The starting design is an 84-residue minibinder that lays two helices against a mostly helical face of its target, a regulator protein from Pseudomonadota.

Target: MGKTKSVVAIVDDDAPLLESLENMFESAGYVVRCFSSAAELLSDGRLMDVDVVVTDVGMPAMDGFELCDRVRKMRPRLPVFLITARHEIVDRRRPQAPGGFFRKPFDARELIAAVREALHRASKEDDRED

Starting binder: GEEEEEEEGEEEEERERRLSFELFLDVVLHVLNKLRRARGPSLSKEEILDYLIRFIRENKDFYKMDDDQVEEIIEIMKEKVERQ

The binder's first helix runs from the target's Arg109 and Ile112 across to Asn23 and Glu26, while its second brings aromatic rings against the target's Met24, Phe106 and Ala108. All structures and binding effects here come from computation, not experiment. Each design alters the reference, the best binder so far, which is initially this one.

Problem: Binder Leu19 rests against target Arg109, and binder Asp26 grazes target Ser27. What does p.Leu19Arg+p.Asp26Glu do?

Solution: The ranking is essentially unchanged, and the reference stays. Arg19 lies against Arg109 despite their like charges, Glu26 on the binder still only grazes Ser27, and binder Ser20 gains a hydrogen bond to Arg109. Small effects may cancel.

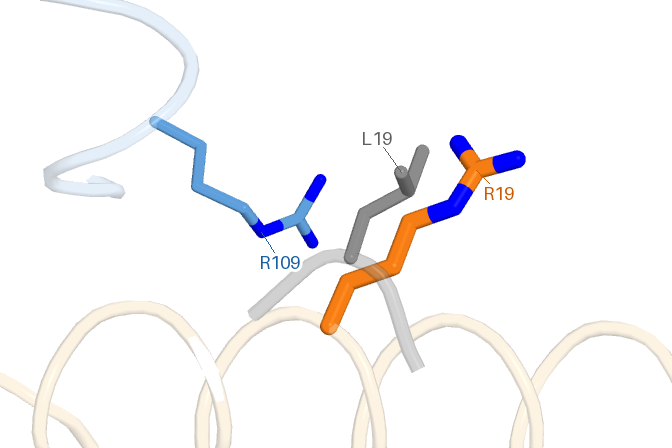
p.Leu19Arg beside Arg109, with the old side chain gray, the new one orange and target residues blue. Each close-up shows one of several predicted models, with close polar atoms joined by dashes; the text counts only contacts that most of the models share.

Problem: Phe55, in the binder's second helix, only brushes target Asn23. How does p.Phe55Leu fare?

Solution: It ranks far worse, with no reliable placement on the target. So faint a contact doesn't explain this; perhaps the ring supports the binder's own fold.

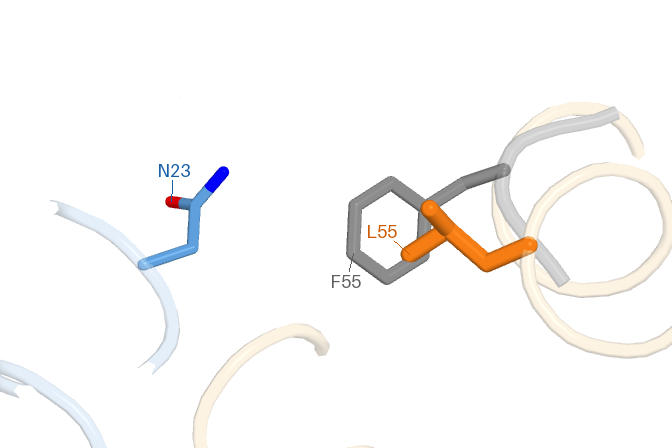
p.Phe55Leu near target Asn23, overlaid on the reference pose.

Problem: Binder Lys34 hydrogen-bonds to target Asn23 and forms a salt bridge with Glu26; binder Tyr63 contacts target Met24 and Ala108. What follows from p.Lys34Ala+p.Tyr63Met?

Solution: A large predicted loss, and the docking becomes uncertain. Alanine cannot make lysine's polar bonds and methionine lacks tyrosine's ring, so either could be responsible.

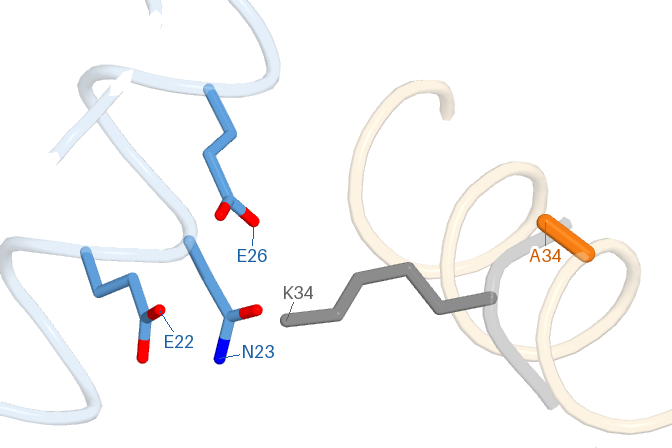
p.Lys34Ala with target Glu22, Asn23 and Glu26, overlaid on the reference pose.

Problem: Binder Glu16 forms a salt bridge with target Arg109, and binder Phe55 skims target Asn23. What about p.Glu16His+p.Phe55Leu?

Solution: Predicted affinity is much lower, and no dependable pose emerges. Histidine gives up the negative charge, but p.Phe55Leu does comparable damage alone, so histidine's share is unknown.

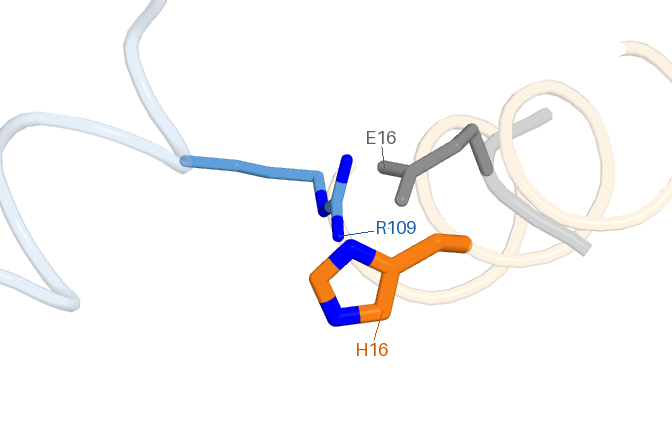
p.Glu16His near target Arg109, overlaid on the reference pose.

Problem: Lys64, in a binder loop, lightly touches target Asp107. What does p.Lys64Glu bring?

Solution: A predicted loss. Glu64 grazes target Phe106 instead, and although binder Ser20 gains a hydrogen bond to Arg109, a negative charge near Asp107 is probably unwelcome.

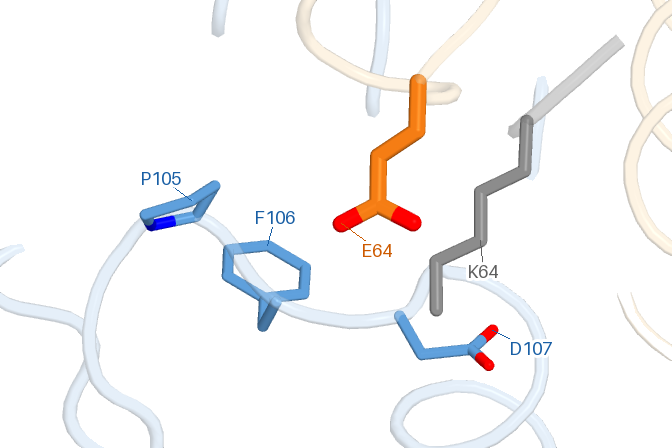
p.Lys64Glu with target Pro105, Phe106 and Asp107.

Problem: Val31, in the binder's first helix, sits against target Asn23. How does p.Val31Phe compare?

Solution: It ranks worse. The ring keeps that contact, and binder Phe55 now leans on Asn23 too. The extra bulk may crowd this polar spot.

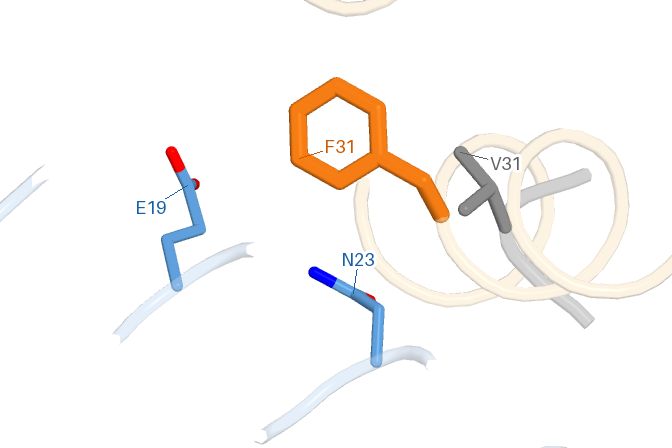
p.Val31Phe with target Glu19 and Asn23.

Problem: Binder Leu19 lies along target Arg109. What happens with p.Leu19Phe?

Solution: Predicted affinity falls. Phe19 still meets Arg109, and binder Glu16 also settles against it. Aromatic rings can pair well with arginine, and these contacts leave the loss unexplained.

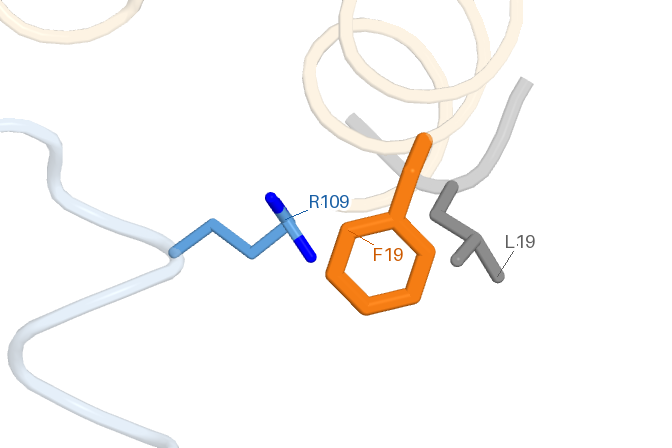
p.Leu19Phe beside target Arg109.

Problem: Binder Ser20 just reaches target Arg109. Where does p.Ser20Tyr rank?

Solution: Below the reference. Tyr20 hydrogen-bonds to target Asp107 and touches both it and Arg109, while binder Phe62 gains a backbone hydrogen bond with Ala108. However, binder Leu23 loses Ala108, suggesting that the large ring displaces useful packing.

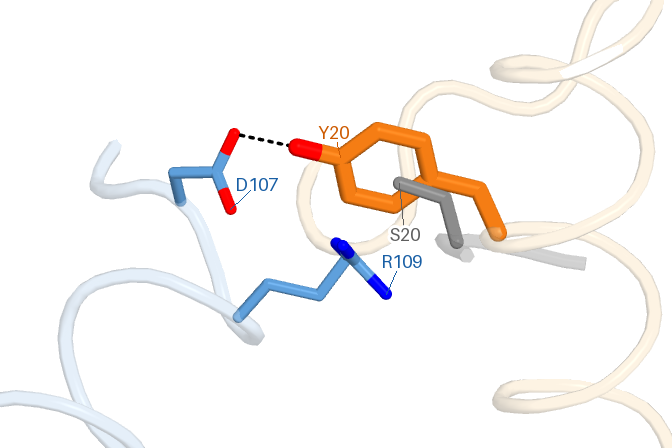
p.Ser20Tyr with target Asp107 and Arg109.

Problem: Binder Lys34 bonds with target Asn23 and Glu26, and binder Phe62 nestles against target Met24, Phe106 and Ala108. What comes of p.Lys34Ser+p.Phe62Met?

Solution: The design ranks far worse and cannot be placed with confidence. Serine is short and uncharged, so the salt bridge cannot survive, but this pair alone cannot apportion the loss.

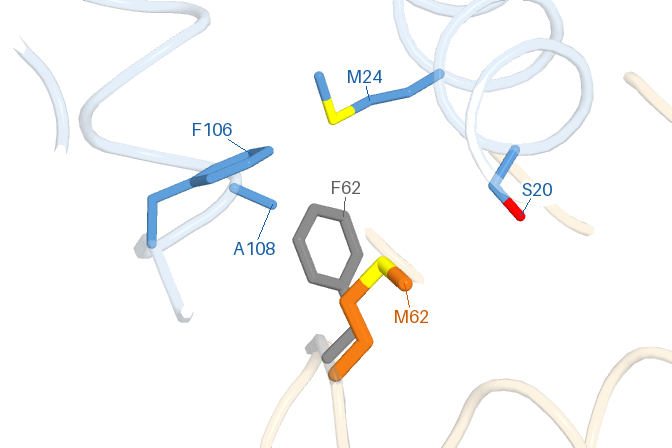
p.Phe62Met with target Ser20, Met24, Phe106 and Ala108, overlaid on the reference pose.

Problem: Binder Asp26 and Lys64 make only glancing contact with target Ser27 and Asp107, respectively. What does p.Asp26Gln+p.Lys64Arg do?

Solution: It ranks better and becomes the reference, so both changes carry forward. Gln26 lies against Ser27 and hydrogen-bonds to it, backbone included, while Arg64 forms a salt bridge with Asp107. A longer neutral amide and a broad positive group plausibly suit these partners, though neither change is tested alone.

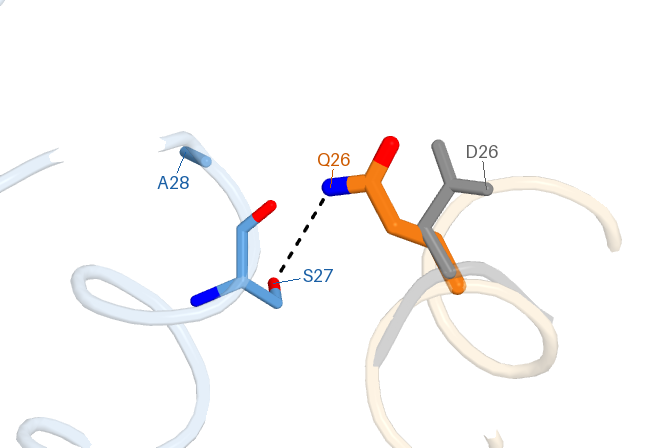
p.Asp26Gln with target Ser27 and Ala28.

Problem: Binder Leu19 contacts target Arg109, and binder Asn59 hydrogen-bonds to target Ser20. How does p.Leu19Ala+p.Asn59Leu fare?

Solution: The predicted loss is large. Both new residues touch the same partners, but leucine's side chain cannot hydrogen-bond. Binder Tyr63 bonds to target Ser20 instead, and target Met24 trades contact with binder Phe62 for Val27. The missing Asn59 bond, alanine's smaller surface or both may be responsible.

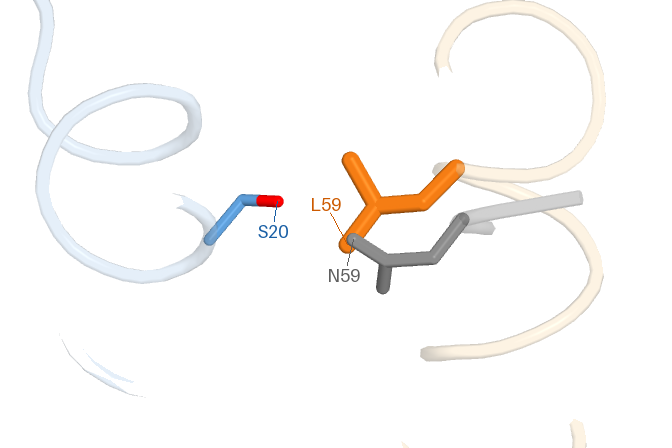
p.Asn59Leu beside target Ser20.

Problem: Binder Lys34 reaches from the first helix to target Asn23 and Glu26. What about p.Lys34Pro?

Solution: Predicted affinity drops sharply, and the pose is uncertain. Proline removes the charged group behind both bonds and may also distort the helix.

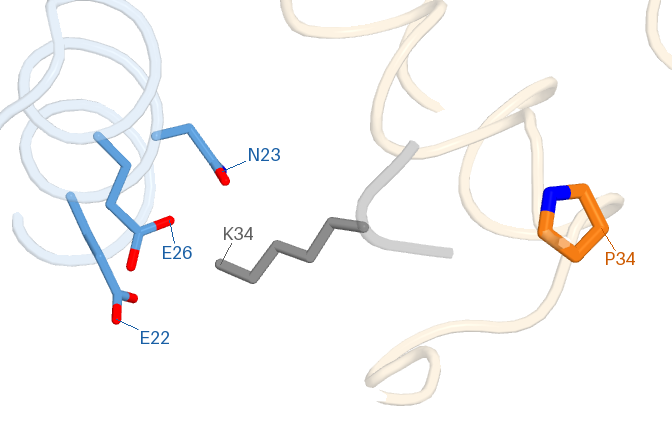
p.Lys34Pro with target Glu22, Asn23 and Glu26, overlaid on the reference pose.

Problem: Binder Leu23 fits against target Ala108, Arg109 and Ile112. What follows from p.Leu23Phe?

Solution: A worse ranking. Phe23 exchanges Ile112 for target Met24, and binder Phe62 reaches target Leu21, but binder Gln26 loses a hydrogen bond to Ser27. The larger ring seems to shift the fit.

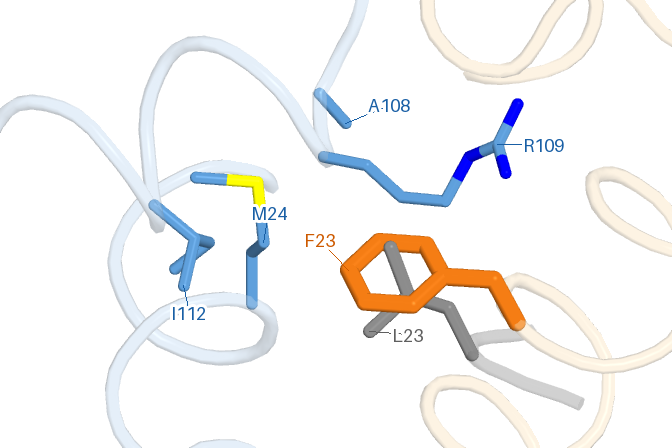
p.Leu23Phe with target Met24, Ala108, Arg109 and Ile112.

Problem: Binder Lys34 offers its amino group to target Asn23 and Glu26. What does p.Lys34Tyr bring?

Solution: A large predicted loss, with no trustworthy pose. Tyrosine is long and can hydrogen-bond but is uncharged. Every replacement tried here lacks the positive charge, which points to the salt bridge.

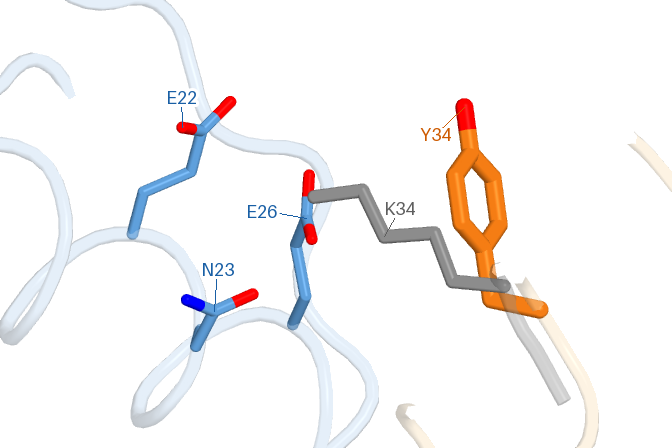
p.Lys34Tyr with target Glu22, Asn23 and Glu26, overlaid on the reference pose.

Problem: Binder Leu23 spans target Ala108, Arg109 and Ile112. How does p.Leu23Val compare?

Solution: It ranks far worse, and its placement is unresolved. Valine is shorter and less suited to helices. Given the phenylalanine result, this site probably needs leucine's shape as well as its hydrophobicity.

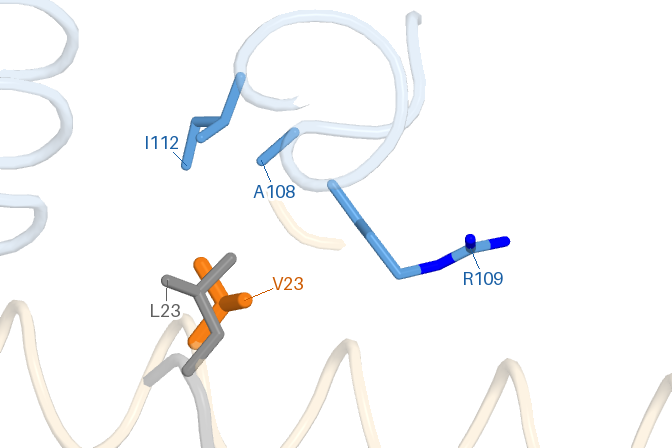
p.Leu23Val with target Ala108, Arg109 and Ile112, overlaid on the reference pose.

Problem: Binder Leu19 touches target Arg109, and binder Tyr63 covers target Met24 and Ala108. What happens with p.Leu19Lys+p.Tyr63Leu?

Solution: Predicted affinity is lower. Lys19 keeps Arg109, but Leu63 retains only Ala108, and binder Leu23 loses Ala108 and Ile112. Binder Ser20 bonds to Arg109 and binder Val27 meets Met24, apparently without making up for the looser packing. The two changes cannot be separated.

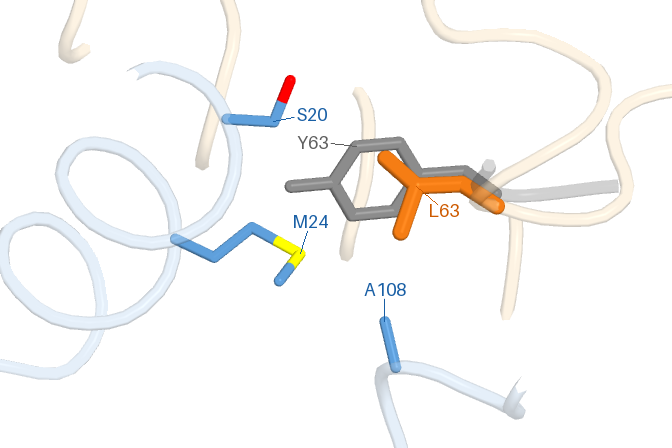
p.Tyr63Leu with target Ser20, Met24 and Ala108.

Problem: Binder Phe62 starts out against target Met24, Phe106 and Ala108. What does p.Phe62Met do on its own?

Solution: It gives a predicted gain and becomes the reference. Met62 keeps Phe106 and Ala108 and adds a backbone-to-backbone hydrogen bond with Ala108, while binder Val27 contacts Met24. A flexible side chain may let the backbones settle closer. The earlier loss with p.Lys34Ser+p.Phe62Met therefore probably comes from the serine, although that design has a different reference.

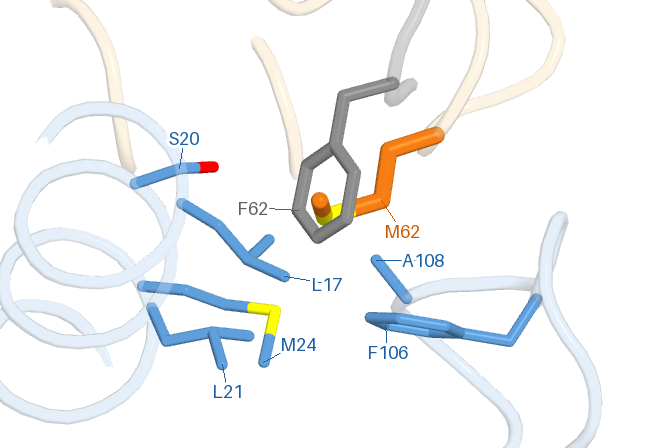
p.Phe62Met with target Leu17, Ser20, Leu21, Met24, Phe106 and Ala108.

Problem: Binder Ser20 skims target Arg109, while Arg39, in a binder loop, has no lasting target contact. Where does p.Ser20Pro+p.Arg39Tyr rank?

Solution: Worse than the reference. Pro20 presses on Arg109 and Tyr39 finds no steady partner, while binder Glu16 loses its salt bridge to Arg109. Proline may disturb the first helix, though a contribution from Tyr39 cannot be excluded.

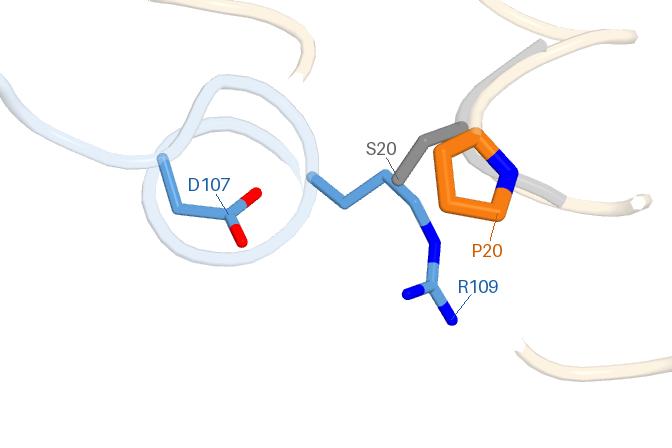
p.Ser20Pro with target Asp107 and Arg109.

The best design overall carries p.Asp26Gln+p.Phe62Met+p.Lys64Arg. It ranks far better than the start, and its interface is confidently predicted.

Final binder: GEEEEEEEGEEEEERERRLSFELFLQVVLHVLNKLRRARGPSLSKEEILDYLIRFIRENKDMYRMDDDQVEEIIEIMKEKVERQ

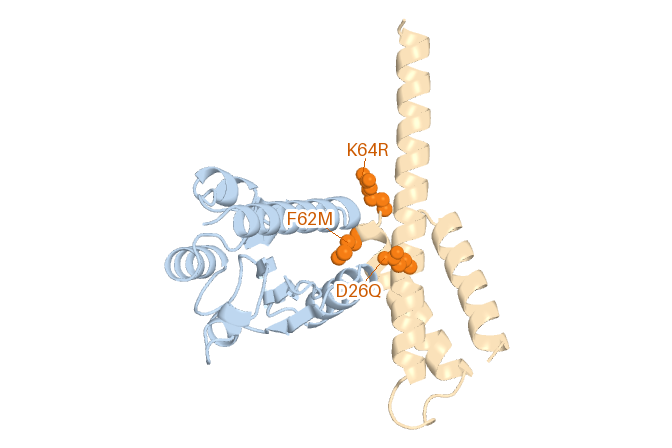
The final complex, with the target pale blue, the binder pale orange and side chains that differ from the start as orange spheres.

The predictions favor a closely fitted hydrophobic center. On the binder, that means Leu23 against target Ala108, Arg109 and Ile112, flexible Met62 against Phe106 and Ala108, and Val27 and Tyr63 over Met24. Tyr63 is only ever replaced alongside other changes, so its importance is less certain.

Around that center, they favor complementary polar groups. Binder Lys34 pairs with target Glu26 and Asn23, Arg64 with Asp107, and Glu16 with Arg109. Hydrogen bonds run from binder Gln26 to target Ser27, His30 to Glu26, Asn59 to Ser20 and, in the final model, Tyr51 to Glu19.

The predictions argue against removing the binder's positive charge at 34, placing an acid at 64, resizing Leu23 or shrinking Phe55. They also disfavor aromatic bulk at binder positions 19, 20 and 31, and probably proline within the first helix.